# Mutating a nanobody against ribosome-binding factor A

The starting design was a nanobody modelled against ribosome-binding factor A from Burkholderiales, lying across a helix of the target and the neighbouring strands. All structures and binding effects described here were computed, and experiments might show something different.

Target sequence: MAKKPATDRTVRISEQIKKDVSILIQREMRDPRIGLVTIQEVQLTPDYAHAKLFFTVLGADAPTTEKVLNESAGFLRNHLFKMLRIHTVPSLHFVFDSSLEKAIELSSLIDQANSTPPVQD

Starting nanobody: QVQLQESGGGLVQAGGSLRLSCAASGRTITPLRAGWFRQAPGKEREFVATIIMSSGTTYYTDSVKGRFTISRDNAKNTVYLQMNSLKPDDTAVYYCAANIEVTDSSGYITVGLYWGQGTQVTVSS

The predicted pose of the binder on its target:
Amino acid sequence: MAKKPATDRTVRISEQIKKDVSILIQREMRDPRIGLVTIQEVQLTPDYAHAKLFFTVLGADAPTTEKVLNESAGFLRNHLFKMLRIHTVPSLHFVFDSSLEKAIELSSLIDQANSTPPVQD
Amino acid sequence: QVQLQESGGGLVQAGGSLRLSCAASGRTITPLRAGWFRQAPGKEREFVATIIMSSGTTYYTDSVKGRFTISRDNAKNTVYLQMNSLKPDDTAVYYCAANIEVTDSSGYITVGLYWGQGTQVTVSS
């Protein structure tokens, strides 16, 4: 009972996918229609067959970026297979979420407004 | 840790020029993509220009095409915005942002989004 194997492994694999896909997008994609993409969250199915990658983008049209990323999903998946060295690499589905983008922008503005956070014991 | 520092803002008359710089600092970093964004009073932040650091490929919003040039110096981890033929409508706080690859001491690599603090550009008529 001391172990959380499925939840811990799912979180670890999801964070690894987030990191590796973020690197792959920046290093391997040369399409000028995508801007500064940030992968914010990866939702991985329990069987590890499918990954939904929520992203925000700066400096490009979000629907266009979503289309280009999804057209490149197979290419990215092939590279991801080499990086993860696992038997099954999930299919990748990229989703732009304007609510997530606005929430991140609001949080950034709040952090700027509260740039001197007090530390309290 | 990783910081972006803008410089070069100021007050200029319409028709004038300014050059903004954005220097990335930090241990074992590689900026991969960068951009300039601006926010005028009472308006949402808008895209100005982006650059892919490796290839030098650029993209601009329509209102600045032909007037602004984004460039980079990979040896200095620095991005520039040369702003010519400035108009009062260009008045804004200009921010740089970048996707930066960071390698820690154990060789672990991450990529994040980083922002500068902004630099004020004011164009008087």

Residues are numbered sequentially along each chain, not by an antibody scheme. The target's Q26 sat at the centre of the interface, hydrogen bonded to the binder's R33 in CDR1 and N99 in CDR3. More of CDR3 ran along the target's helical residues K19, S22, I23 and R27. The binder's T50 in CDR2 met target L36, while its framework residues F37, F47 and W115, together with L113 in CDR3, covered target L58 and G59.

Each trial mutated the best design so far, the incumbent, and was compared with it.

## Trial 1: R33A

The binder's R33 lay against target Q26 and L36 and hydrogen bonded to Q26 and the M29 backbone. Cutting it to alanine was predicted to weaken binding severely.

The variant had no reliable bound arrangement. A methyl group can neither donate hydrogen bonds nor reach as far as arginine, so the mutation probably removed an anchor.

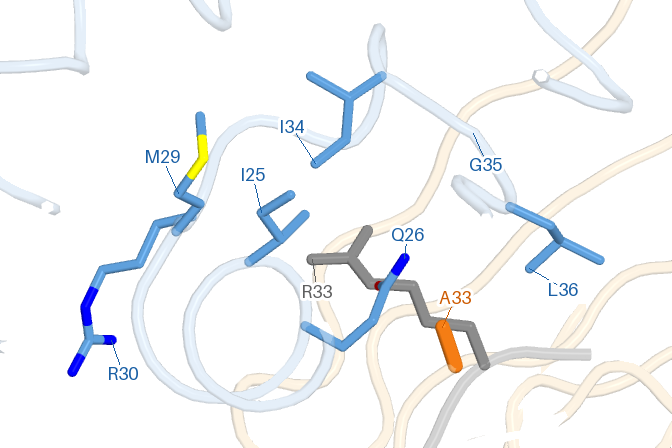
R33A, with the old side chain in gray, the new one in orange, and target residues including Q26, M29 and L36 in blue. Here and below, any dashes link polar atoms that lie close in one sampled model; the text goes by what most predictions agree on, which may be fewer bonds.

## Trial 2: L32E and R33L

In CDR1, L32, which touched target Q26, became glutamate, and the hydrogen-bonding R33 became leucine. The pair ranked far worse than the incumbent.

The binder could not be placed with confidence. Losing arginine's hydrogen bonds may have been enough to explain this, although the new charge at position 32 could also have contributed.

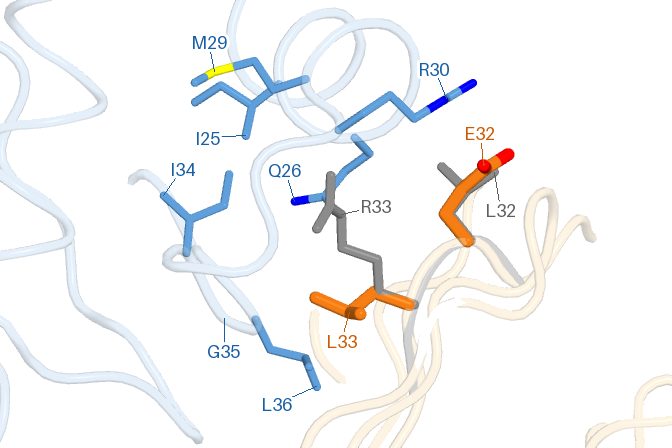
L32E and R33L laid onto the earlier design's pose, near target Q26, M29 and L36.

## Trial 3: V111T

The binder's V111 rested on target S22 and I23. Threonine, similar in shape but carrying a hydroxyl, left the ranking essentially unchanged, and the starting design stayed.

T111 kept only the I23 contact, while binder R33 picked up target I34 and binder T57 met target P32. The site apparently tolerated a small polar group.

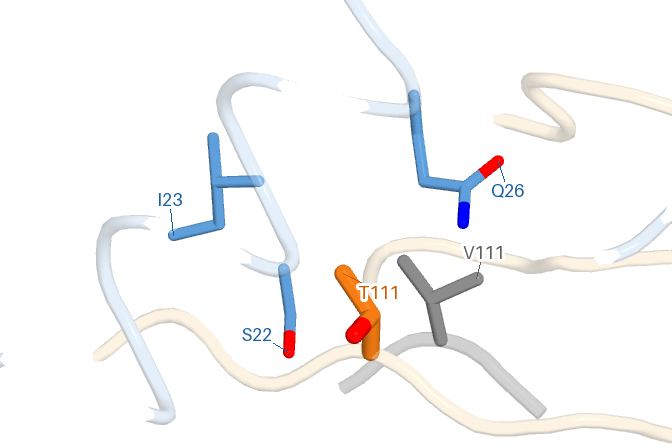
V111T beside target S22, I23 and Q26.

## Trial 4: N99G and I109L

The binder's N99 touched target Q26 and L36 and hydrogen bonded to Q26 and the V37 backbone, while its I109 leaned on target I23. They became glycine and leucine, respectively, which was predicted to impair binding greatly.

No dependable pose emerged. Glycine removes the amide side chain and loosens the loop, making it the likelier cause, but neither mutation was tested alone.

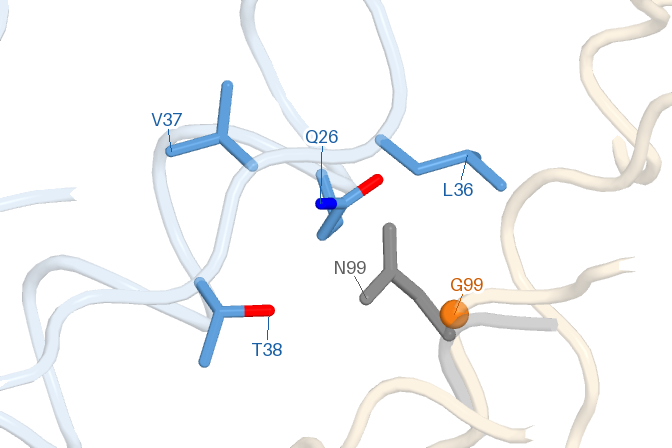
N99G with target Q26, L36, V37 and T38.

## Trial 5: E101D

E101 in CDR3 formed a salt bridge with target R27. Aspartate, which has the same charge on a side chain one carbon shorter, ranked worse.

The salt bridge survived, so the contacts did not explain the drop. Perhaps the shorter acid reached R27 with less favourable geometry.

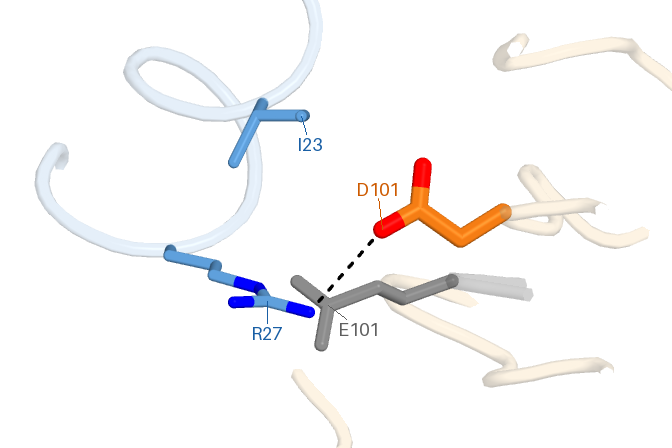
E101D next to target I23 and R27.

## Trial 6: R33Q and V111Q

Glutamine replaced both binder R33, which contacted target Q26, M29 and L36, and binder V111, which lay on S22 and I23. Predicted binding weakened sharply.

The complex had no trustworthy pose. Glutamine can hydrogen bond but lacks arginine's length and charge, and it may also have been too large at position 111. These effects could not be separated.

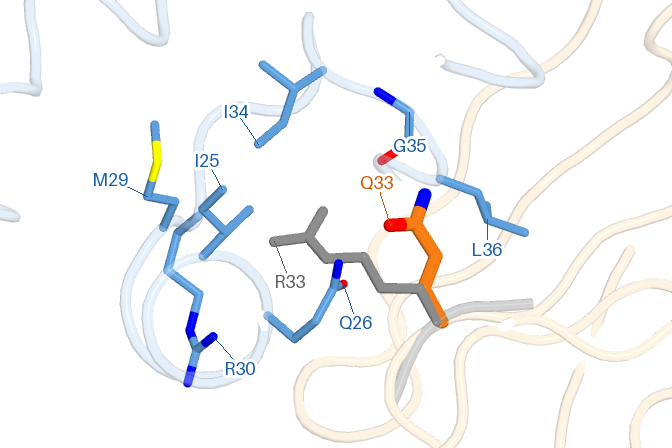
R33Q superimposed on the earlier design's pose, near target Q26, M29 and L36.

## Trial 7: Y108R and T110W

In CDR3, Y108 touched target K19 and T110 had no consistent partner. With arginine and tryptophan in their places, the design ranked about level with the incumbent and was not kept.

Neither new residue held a lasting contact, though binder R33 gained one with target I34. The K19 contact seemed to matter little.

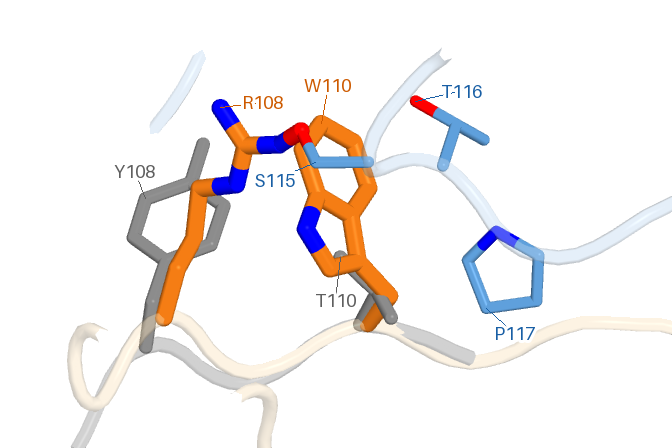
Y108R and T110W with target S115, T116 and P117, the old binder laid onto the new pose.

## Trial 8: L32N and I109D

The binder's L32, against target Q26, became asparagine, and its I109, against target I23, became aspartate. This was predicted to strengthen binding greatly, and both mutations entered the new incumbent.

N32 still touched Q26, and D109 kept I23 while adding a salt bridge to target R27. Binder R33 now lay against target I34 and gained hydrogen bonds to the D31 and I34 backbones. The benefit might have come from a better-seated CDR1, a smaller polar residue at 109, or both, and this trial alone could not divide the credit.

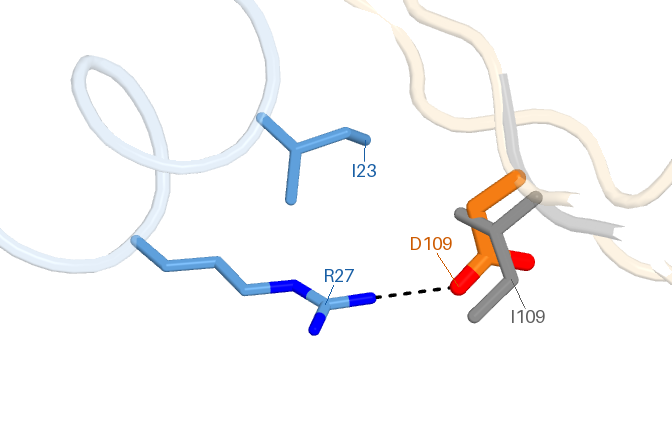
I109D alongside target I23 and R27.

## Trial 9: E101W

In the new incumbent, binder E101 lay against target I23 and R27 and paired with the latter's charge. Swapping it for tryptophan ranked far worse.

W101 touched both residues but could form no salt bridge, and the bridge from binder D109 to R27 vanished too. Extra hydrophobic surface was apparently a poor substitute for charge pairing.

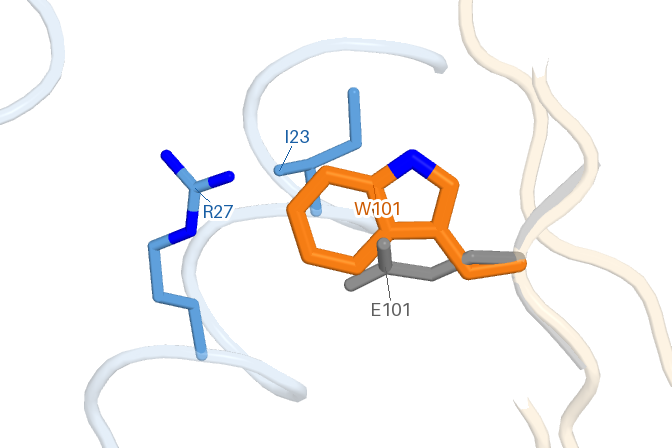
E101W near target I23 and R27, with the old binder overlaid on the new pose.

## Trial 10: D109T

The binder's D109, which touched target I23 and formed a salt bridge with R27, became threonine. The mutation was predicted to improve binding, so the incumbent now carried N32 and T109.

T109 kept the I23 contact without the bridge. Binder R33 traded its backbone hydrogen bond from target I34 to G35, and binder E101 drew away from I23. A charge at 109 was evidently dispensable. Threonine may suit this spot because it is small and polar yet offers I23 a methyl group.

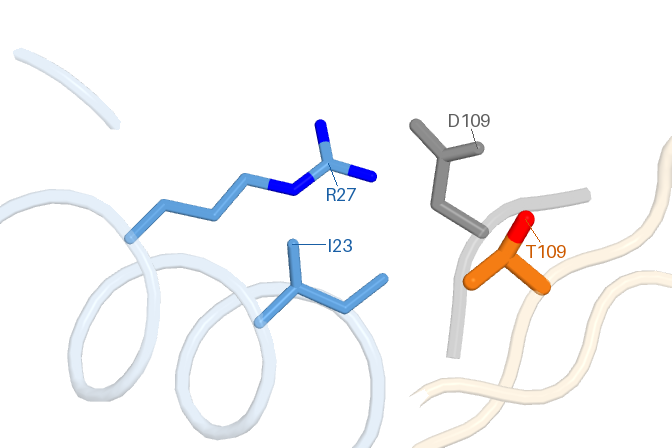
D109T with target I23 and R27.

## Trial 11: N32L

The binder's N32, in contact with target Q26, was returned to leucine. The result ranked far worse than the incumbent.

L32 touched Q26 and R27, and the pose shifted. Binder R33 hydrogen bonded to target Q26 and the I25 backbone instead of the D31 and G35 backbones, and binder Y59 replaced T57 against target P32. This single change isolated the value of N32, which probably lets R33 settle against the target's loop backbone.

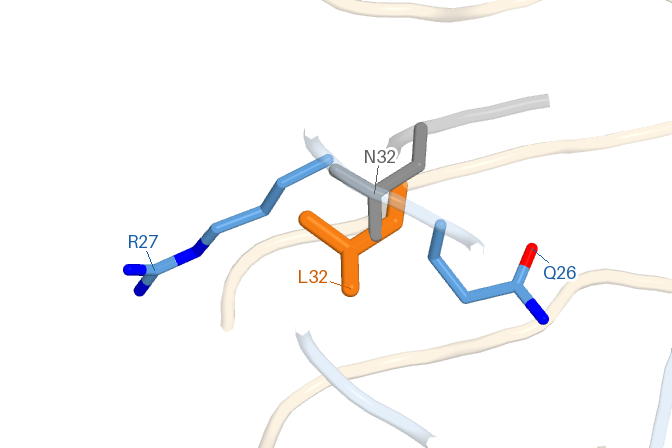
N32L beside target Q26 and R27.

## Trial 12: I52D

I52 in CDR2 rested against target R30. Changing it to aspartate made no appreciable difference to predicted binding, and isoleucine stayed.

D52 formed a salt bridge with R30, but binder R33 lost its hydrogen bond to the target's D31 backbone. The gain and loss may have cancelled.

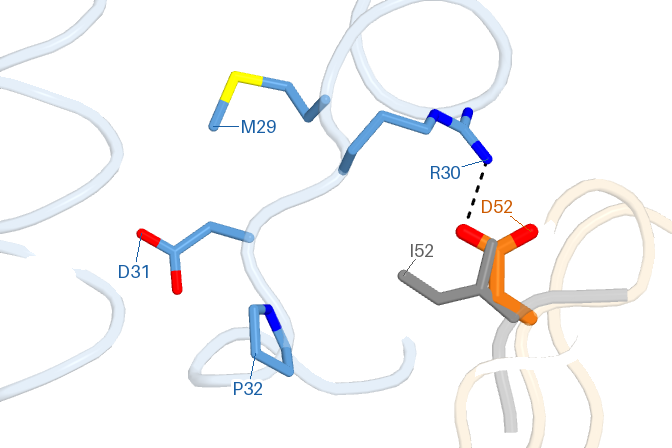
I52D with target M29, R30, D31 and P32.

## Trial 13: Y108K

Lysine replaced the binder's Y108, which lay against target K19. The ranking hardly moved, leaving the incumbent in place.

K108 only grazed K19, and binder T50 lost contact with target L36. Flexible lysines can turn towards solvent, which may explain why the like charges carried no clear penalty.

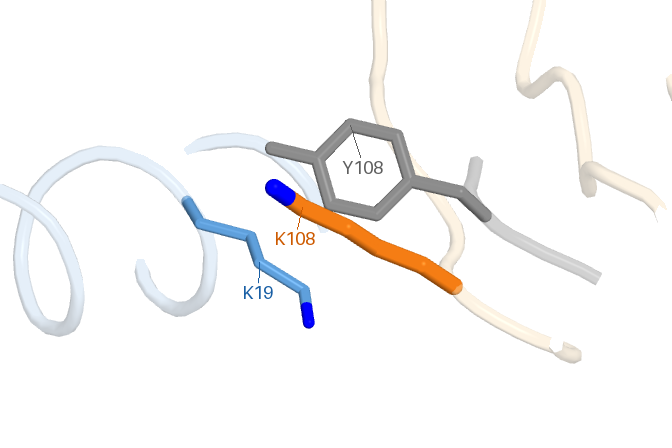
Y108K next to target K19.

## Trial 14: N32L and E101D

The binder's N32, beside target Q26, became leucine, while its E101, paired with target R27, became aspartate. Together they were predicted to impair binding heavily.

L32 still met Q26, but D101 lost the salt bridge and merely brushed target I23, which binder T109 no longer touched. The pose shifted, with binder R33 again leaving target D31 and G35 for I25 and Q26. Since N32L alone had caused a large drop, the share due to E101D was unclear.

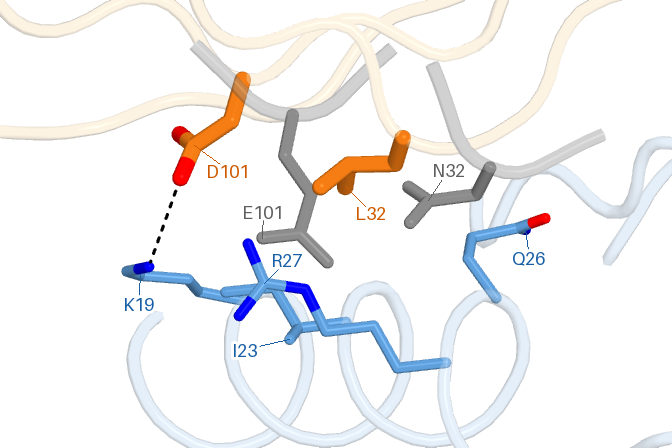
N32L and E101D among target K19, I23, Q26 and R27.

## Trial 15: D104G and Y108T

In CDR3, D104, which had no stable target contact, became glycine, and Y108, against target K19, became threonine. The variant ranked much like the incumbent and was not adopted.

G104 remained without a partner, and T108 kept the K19 contact. Neither original side chain appeared to contribute much.

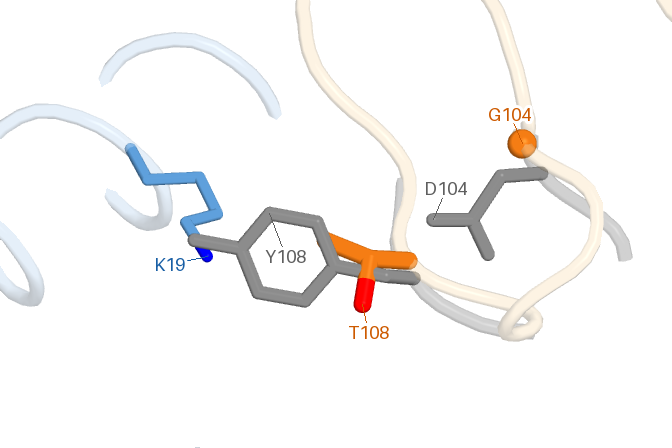
D104G and Y108T with target K19.

## The final design: L32N and I109T

The best design came from trial 10. It ranked far better than the start, and its interface was predicted with confidence.

Final nanobody: QVQLQESGGGLVQAGGSLRLSCAASGRTITPNRAGWFRQAPGKEREFVATIIMSSGTTYYTDSVKGRFTISRDNAKNTVYLQMNSLKPDDTAVYYCAANIEVTDSSGYTTVGLYWGQGTQVTVSS

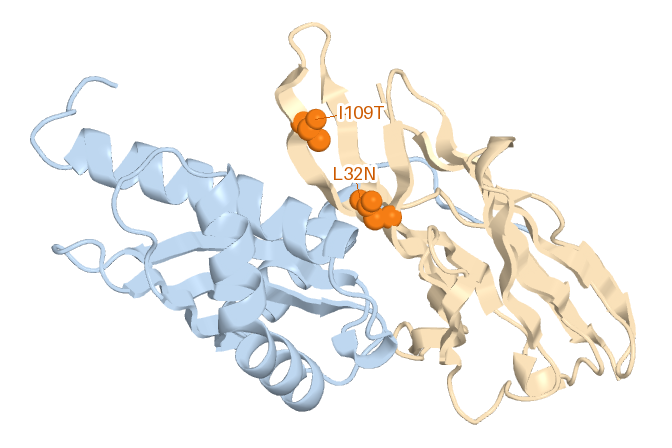
The whole final complex, with the target in pale blue, the binder in pale orange and the side chains that differ from the start as orange spheres.

## What this target wants from a binder

In CDR1, the predictions favoured arginine at 33, lying against target I34 and L36 and hydrogen bonding to the M29, D31 and G35 backbones, with asparagine beside it at 32. In CDR3, they favoured glutamate at 101 to pair with target R27, and threonine at 109 against I23. Binder N99, linking target Q26 to the V37 backbone, looked worth keeping, though it was only changed in a pair. The binder's hydrophobic F37, F47, L113 and W115 still covered target L58 and G59 but were never varied.

There was more freedom at binder positions 104, 108 and 110, while 52 tolerated aspartate and 111 tolerated threonine. The predictions argued against replacing R33, putting leucine at 32, or using a shorter acid or a bulky aromatic at 101. They also gave little reason to chase extra salt bridges: the one at 52 brought no net gain, and the one at 109 was outranked by a neutral threonine.